# Nanobody mutations against archaeal HypA

A glutamate flanked by leucine and isoleucine on a strand stood out in this site on HypA, an archaeal nickel metallochaperone for hydrogenase maturation. The binder was a 116-residue nanobody, numbered sequentially along the chain.

Target sequence: MHEYEVARKIRETIKSDKIGILEIIIQDFINLWFQGKRFTDEDFTKKLMSFAKTYDFGHVIILNGRKQGIAIRFWEKGRQIELKGE

Starting nanobody: EVQLVESGGGLVQAGGSLGLSCSASGLTLSDYATGWYRQAPGKQREFVARILSSGSTYYADTVKGRFTISRDNAKNTVYLQMNSLKPEDTAVYYCSSRRYFLPPYWGQGTLVTVSS

The predicted pose of the binder on its target:
Amino acid sequence: MHEYEVARKIRETIKSDKIGILEIIIQDFINLWFQGKRFTDEDFTKKLMSFAKTYDFGHVIILNGRKQGIAIRFWEKGRQIELKGE
Amino acid sequence: EVQLVESGGGLVQAGGSLGLSCSASGLTLSDYATGWYRQAPGKQREFVARILSSGSTYYADTVKGRFTISRDNAKNTVYLQMNSLKPEDTAVYYCSSRRYFLPPYWGQGTLVTVSS
């Protein structure tokens, strides 16, 4: 799937949703961009940052208690999102 | 193959409590964003609550403080605890589970009736 199509689907999902947030687990993001390819943690980080900047998403990597990445949270930049919904 | 099965609906008096369950088979709910929606007769389906893969929770303003969503990963089940029920909470409640931007799965729905 082309990068533009991934961005469009993420944006459509965020905009159709009242909360305005989409989480993608790390393995699903790897499968979208790096399936069958070797990559470093730096490659992953650079790809995520470049993608988010190019398509103007807010993003954060969600960590577990051992500081391992488990998901990426995306939202539209400029929206005020209540992030205390736990 | 993939099934979401809601249970726990029924008739309850205003001010009462009711617990809903959404049991999943064919998918692992901790990889999904799973939530509850409701639809009253003649009205649009509305968002009630959602729990993300991370465990973060979100609620509609109309249920905040009264309803609690939770997930038991070992049982592959999502729950909705509904307290201080009002007649306006009467609806068919649907479980829905989505993996990132893929189309969501839906359960069949369970009816909750709150009598005055």
């Amino acid at each position: 799937m082309h990068e533009y199509e991934v961005a469009r689907k993420i944006r459509e999902t965020i905009k159709s949703d009242k909360i305005g947030i989409l989480e993608i687990i790390i393995q699903d993001f790897i499968n979208l961009w790096f399936q069958g390819k070797r990559f470093t943690d730096e490659d992953f980080t650079k790809k995520l940052m470049s993608f988010a900047k190019t398509y103007d998403f807010g993003h954060v990597i969600i960590l577990n208690g051992r500081k391992q990445g488990i998901a990426i949270r995306f939202w539209e930049k400029g929206r005020q999102i209540e992030l205390k919904g736990e | 193959e993939v099934q979401l099965v809601e249970s726990g609906g029924g008739l309850v008096q205003a001010g009462g409590s009711l617990g809903l369950s959404c049991s999943a088979s064919g998918l692992t709910l901790s990889d999904y964003a799973t939530g509850w929606y409701r639809q009253a007769p003649g009205k649009q389906r509305e968002f009630v609550a959602r729990i993300l893969s991370s465990g973060s929770t979100y609620y509609a303003d109309t249920v905040k403080g009264r309803f609690t969503i939770s997930r038991d990963n070992a049982k592959n089940t999502v729950y909705l605890q509904m307290n201080s029920l009002k007649p306006e909470d009467t609806a068919v409640y649907y479980c829905s589970s989505r993996r990132y931007f893929l189309p969501p799965y839906w359960g069949q729905g369970t009816l909750v009736t709150v009598s005055s």

All structures were computed, and each effect on binding was judged from a modelled interface, not measured.

Initially, the binder's CDR2 serines hydrogen-bonded to that glutamate, Glu23, and to target Arg73. In CDR3, Arg99 paired with target Asp28, while Phe101 nestled among target Met1, Val6, Lys9, Ile10 and Leu32. Each candidate was made from, and compared with, the best so far, called the working design.

## p.Tyr100Met

Once p.Tyr100Met was made, the binder was predicted to grip HypA more tightly than the starting design. Both side chains at this CDR3 position lay against target Ile24 and Asp28, and binder Tyr58 lost touch with Gly85. Flexible methionine may have fitted better, though the contacts showed no clear cause. The mutation was kept.

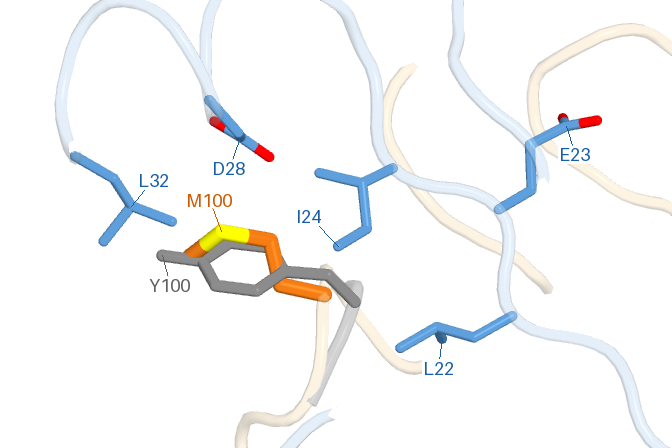
p.Tyr100Met near target Ile24 and Asp28, with the old side chain gray, the new one orange and target residues blue. The close-ups each come from a single predicted structure, whose polar contacts are dashed; a bond that most other predictions lack is treated as absent in the text.

## p.Leu52Arg

Seemingly, the p.Leu52Arg variant's predicted affinity was far lower than the working design's. In CDR2, leucine had rested on target Glu23. Arginine kept that contact, bonded to the Ile21 backbone and formed a salt bridge with Glu86, but approached the similarly charged Arg73. Binder Tyr58 also left Ile21. Disturbed packing, perhaps with repulsion, apparently outweighed the gains, so leucine stayed.

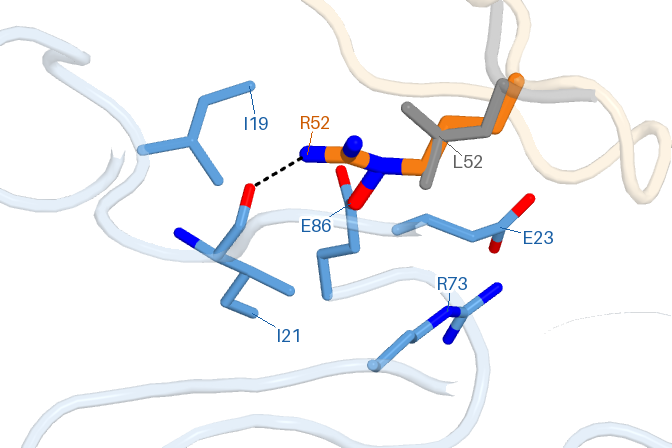
p.Leu52Arg with target Ile21, Glu23, Arg73 and Glu86.

## p.Leu52Met + p.Ser56Glu + p.Met100Tyr

As a result of these three mutations, much predicted affinity was lost. Binder Leu52 had touched target Glu23, Ser56 had bonded to Arg73, and Met100 had met Ile24 and Asp28. The rejected candidate could not be placed reliably, and no single mutation could be blamed.

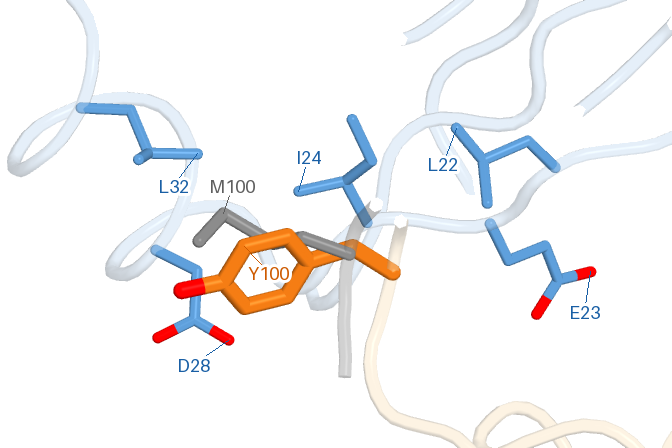
p.Met100Tyr near target Ile24 and Asp28.

## p.Ser54Lys

With p.Ser54Lys in place, the modelled grip was much looser. This CDR2 serine had hydrogen-bonded to target Glu23 and Arg73. Lysine left the binding geometry uncertain, plausibly because a long cation could not replace a compact hydroxyl there. Serine was retained.

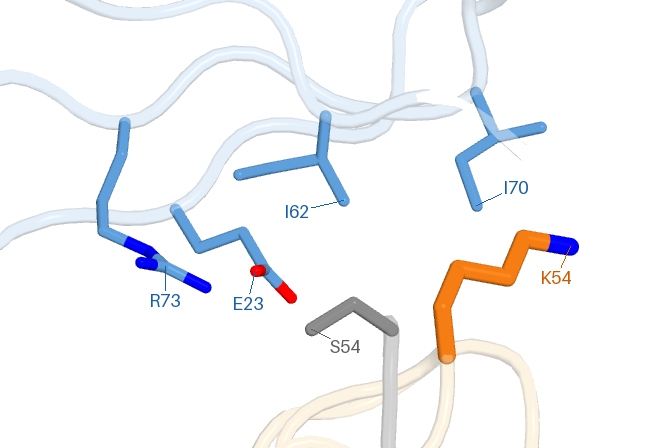
p.Ser54Lys beside target Glu23 and Arg73.

## p.Ala33Asn

The p.Ala33Asn variant's computed affinity appeared higher. Alanine in CDR1 had made no lasting contact, whereas asparagine hydrogen-bonded to the target's Glu23 backbone, its amide apparently suiting the exposed strand. Binder Thr57 and Tyr58 also gained backbone bonds at target Glu86 and Gly85, respectively. Asn33 joined the working design.

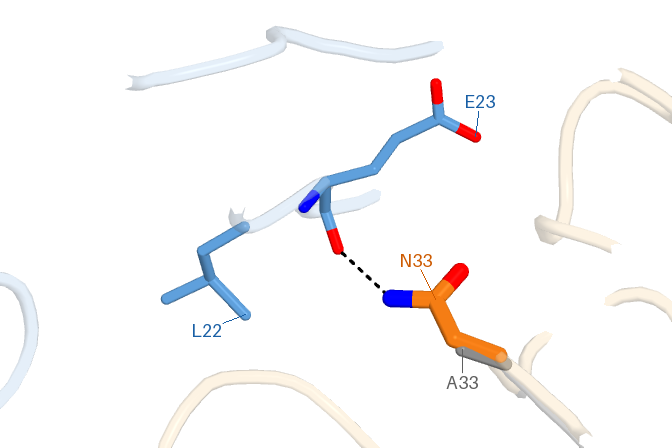
p.Ala33Asn beside target Leu22 and Glu23.

## p.Asp31Leu

Through p.Asp31Leu, predicted affinity was neither gained nor lost. Both CDR1 side chains leaned on target Ile25, so a more hydrophobic partner seemed to offer little. Aspartate remained.

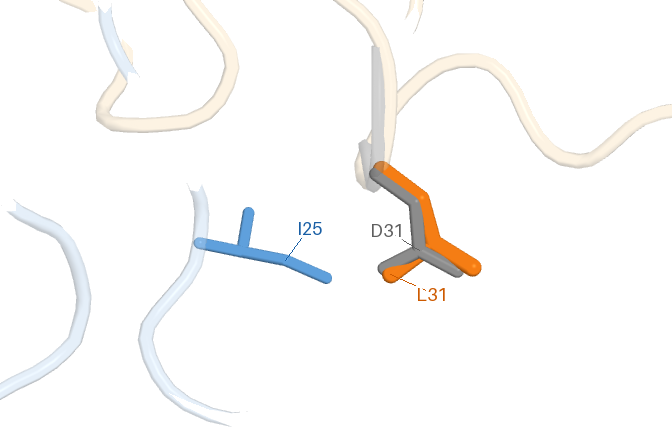
p.Asp31Leu against target Ile25.

## p.Thr57Tyr

Once p.Thr57Tyr was made, the expected grip was about as tight as before. Threonine in CDR2 had bonded to the target's Glu86 backbone; tyrosine instead paired backbones with Lys84 and lay across Lys84 and Gly85. Binder Ser56 gained Leu83 and Tyr58 traded its Gly85 bond for Asp17, while Phe47 and Arg50 left Ile19. The exchanges seemed to cancel, and the mutation was not adopted.

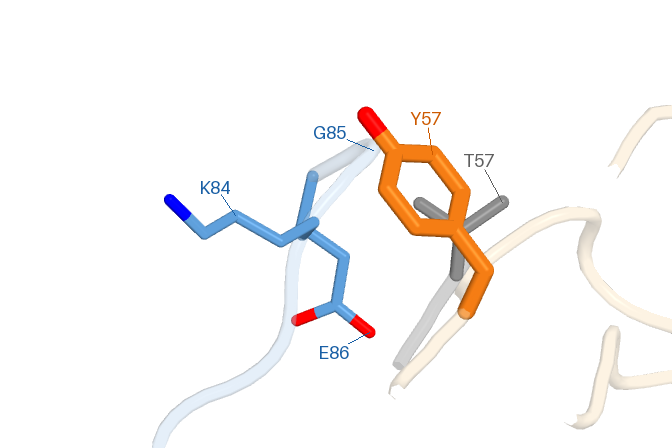
p.Thr57Tyr along target Lys84, Gly85 and Glu86.

## p.Ser54Gly + p.Arg99Gly + p.Phe101Tyr

This variant's predicted affinity seemed far lower. It removed the binder hydroxyl serving target Glu23 and Arg73, deleted the charge facing Asp28, and added polarity to the ring beside Ile10 and Leu32. Any of these could have mattered. No dependable complex emerged, and the set was discarded.

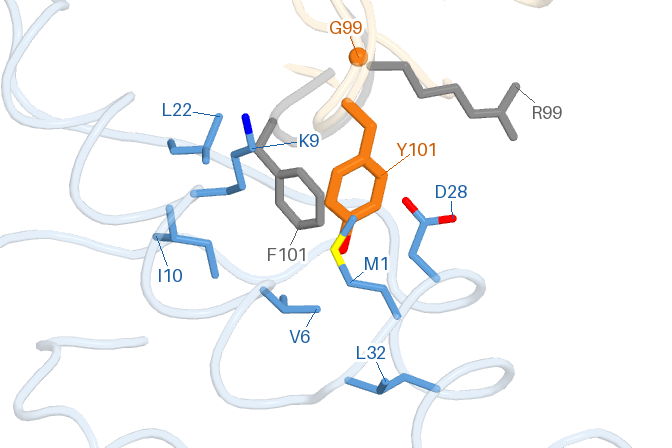
p.Phe101Tyr + p.Arg99Gly near target Ile10, Asp28 and Leu32.

## p.Leu52Ile

As a result of p.Leu52Ile, modelled affinity fell sharply. Isoleucine still touched target Glu23, but neighbouring binder residues lost hydrogen bonds: Ser53 to Glu23, Ser54 to Arg73 and Thr57 to Glu86. Since arginine had also fared badly, leucine's particular shape probably helped seat CDR2, and it stayed.

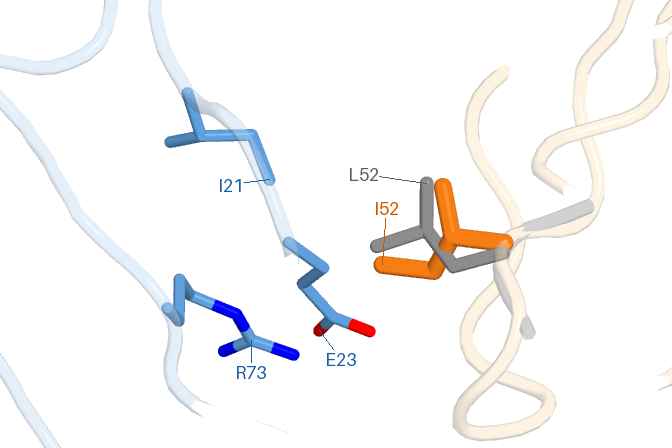
p.Leu52Ile with target Ile21, Glu23 and Arg73.

## p.Ser56Asp + p.Arg99His + p.Phe101Lys

With these mutations made, the binder was predicted to hold far more loosely. Its Ser56 had bonded to target Arg73, Arg99 had paired with Asp28, and Phe101 had occupied a largely nonpolar patch. Histidine is mostly uncharged and lysine is costly to bury, but the effects were inseparable and the binder's position unresolved. None was kept.

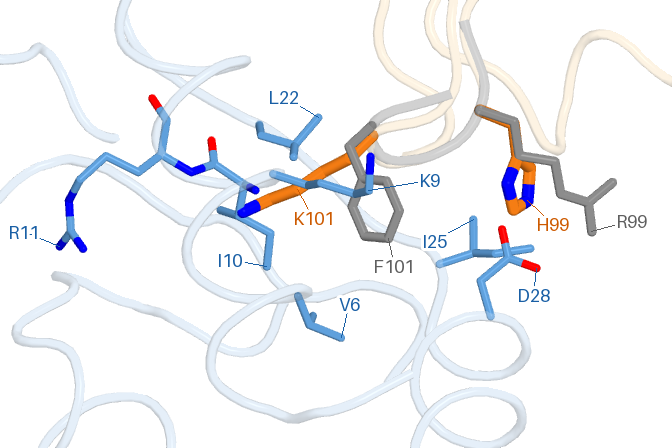
p.Phe101Lys + p.Arg99His, laid onto the earlier design's pose, near target Lys9, Ile10 and Asp28.

## p.Ser53Asn + p.Ser54Glu + p.Tyr59Val

Computed affinity looked far lower for this CDR2 variant. Both serines had bonded to target Glu23, and Tyr59 had touched Glu86. Larger residues might have disrupted the bonding around Glu23, but without a trustworthy placement the cause stayed open. The candidate was dropped.

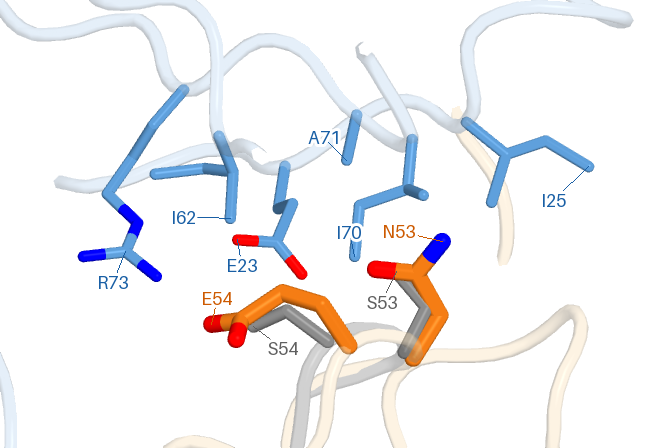
p.Ser54Glu + p.Ser53Asn, laid onto the earlier design's pose, near target Glu23 and Arg73.

## p.Arg50Asn

Following p.Arg50Asn, predicted affinity was gained. Asparagine kept this CDR2 position's contact with target Ile19 but surrendered its salt bridge to Asp17. Binder Arg98 took over that pairing, and Tyr37 bonded to the Asp17 backbone. The shorter side chain perhaps let this target loop settle better, despite lost interactions with Lys18, Gly85 and Glu86. Asn50 was carried forward.

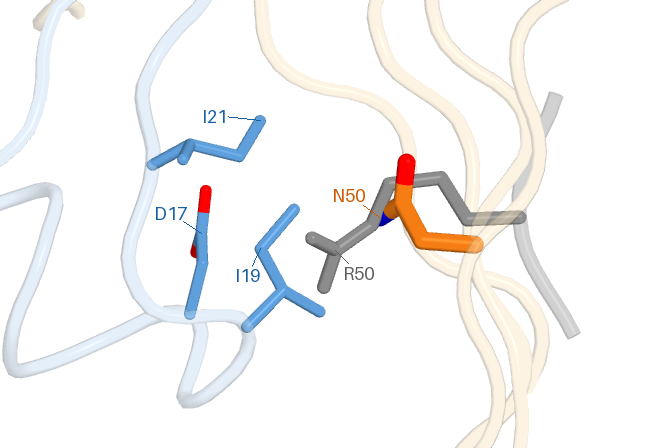
p.Arg50Asn near target Asp17, Ile19 and Ile21.

## p.Ser53Thr + p.Thr57Tyr + p.Tyr59Ser

Once these CDR2 mutations were made, the modelled grip tightened. Thr53 preserved serine's bonds to target Glu23 and added packing on Ile25, as its extra methyl would allow. Tyr57 engaged Lys84 and Gly85, where threonine had by then lost steady contact; position 59 stayed clear before and after. Binder Arg45 now paired with Asp17 as Arg98 withdrew, and Tyr37 replaced Asn50 against Ile19. Tyr57 alone had been neutral in an earlier background, so credit could not be assigned. All three were kept.

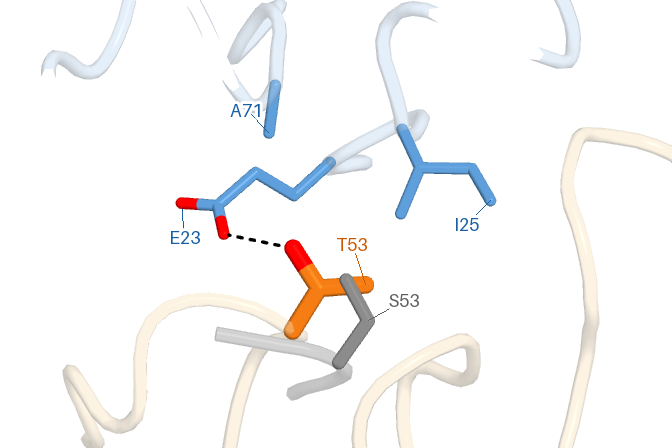
p.Ser53Thr with target Glu23 and Ile25.

## p.Arg99Met

Seemingly, p.Arg99Met left predicted affinity far lower. Methionine offered length without the charge that had paired this CDR3 residue with target Asp28, and no convincing complex formed. Together with the glycine and histidine combinations, this suggested the salt bridge mattered. Arginine stayed.

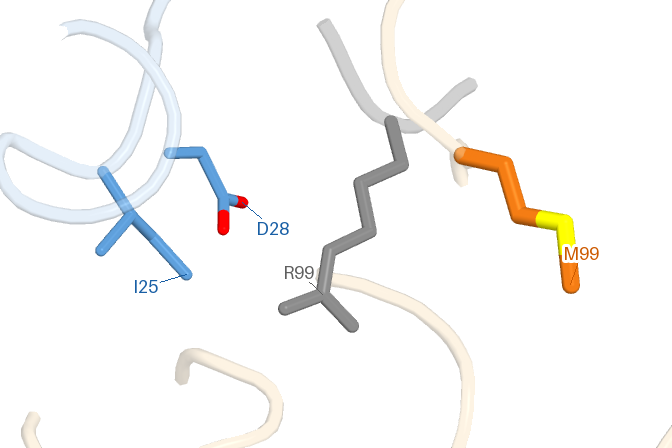
p.Arg99Met near target Ile25 and Asp28.

## p.Ser56Ala

As a result of p.Ser56Ala, computed affinity was essentially unchanged. The CDR2 serine had hydrogen-bonded to target Arg73 and Glu86, while alanine merely touched Glu86. Those bonds appeared dispensable, though serine was retained.

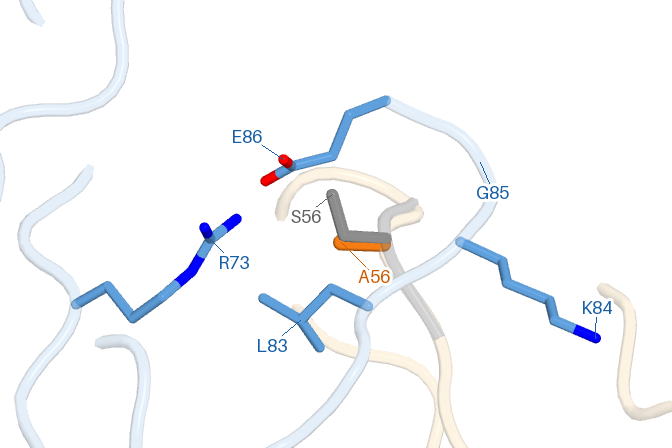
p.Ser56Ala beside target Arg73 and Glu86.

## p.Ser54Arg

With p.Ser54Arg made, the expected grip was far looser. Serine's bonds to target Glu23 and Arg73 gave way to an indeterminate arrangement. Every replacement here, alone or combined, had removed the small hydroxyl and fared badly, suggesting it was the feature needed. Serine remained.

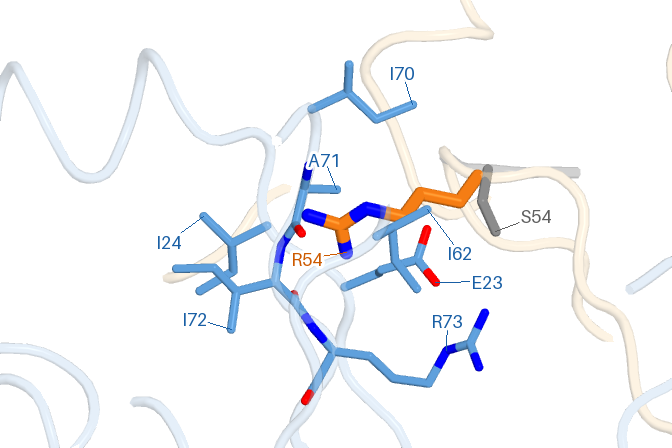
p.Ser54Arg, laid onto the earlier design's pose, near target Glu23 and Arg73.

## p.Tyr57Phe

The p.Tyr57Phe variant's predicted affinity seemed about the same. Phenylalanine reproduced tyrosine's backbone bond to target Lys84 and its packing on Lys84 and Gly85, implying the hydroxyl contributed little. Tyrosine stayed.

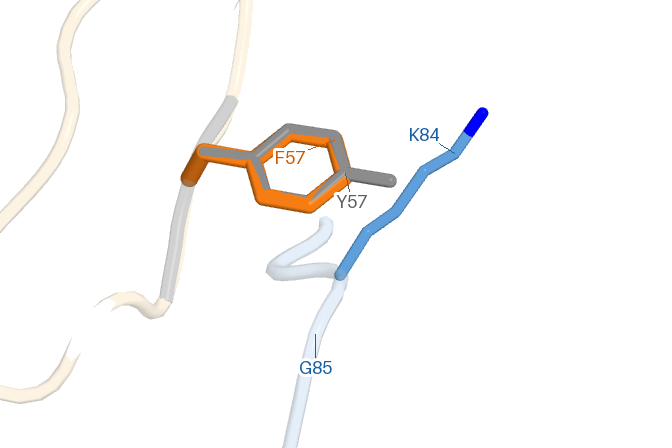
p.Tyr57Phe along target Lys84 and Gly85.

## The final design

The best design carried p.Ala33Asn + p.Arg50Asn + p.Ser53Thr + p.Thr57Tyr + p.Tyr59Ser + p.Tyr100Met. Its interface was modelled with confidence, and its predicted binding was far stronger than the start's.

Final nanobody: EVQLVESGGGLVQAGGSLGLSCSASGLTLSDYNTGWYRQAPGKQREFVANILTSGSYYSADTVKGRFTISRDNAKNTVYLQMNSLKPEDTAVYYCSSRRMFLPPYWGQGTLVTVSS

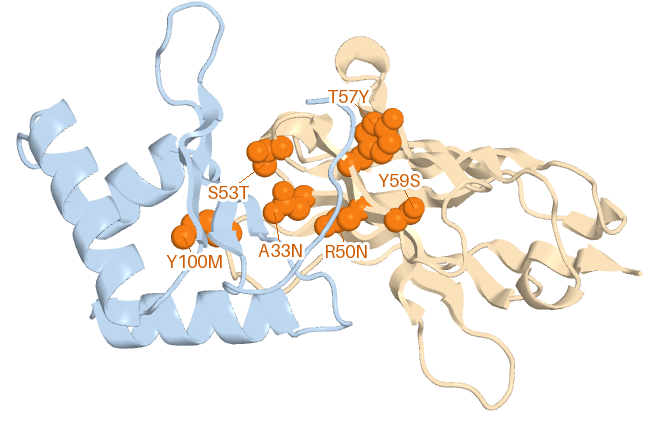
The final complex, with HypA pale blue, the nanobody pale orange and side chains differing from the start as orange spheres.

## What this target wanted

Around target Glu23, the predictions favored compact hydrogen-bonding residues: binder Asn33, Ser54 and a small hydroxyl at 53, with Leu52 alongside. Near target Asp28, they favored Arg99 for its charge and methionine over tyrosine at 100. Binder Phe101 covered the Ile10 and Leu32 patch, though it was never varied alone, and Tyr58 packed on target Ile19 and Ile21. Asparagine was preferred to arginine at binder position 50, with other arginines able to reach target Asp17.

Binder positions 31, 56 and 57 tolerated the single mutations tried. The predictions argued against long basic residues at 52 or 54, isoleucine at 52, and removing the positive charge at 99.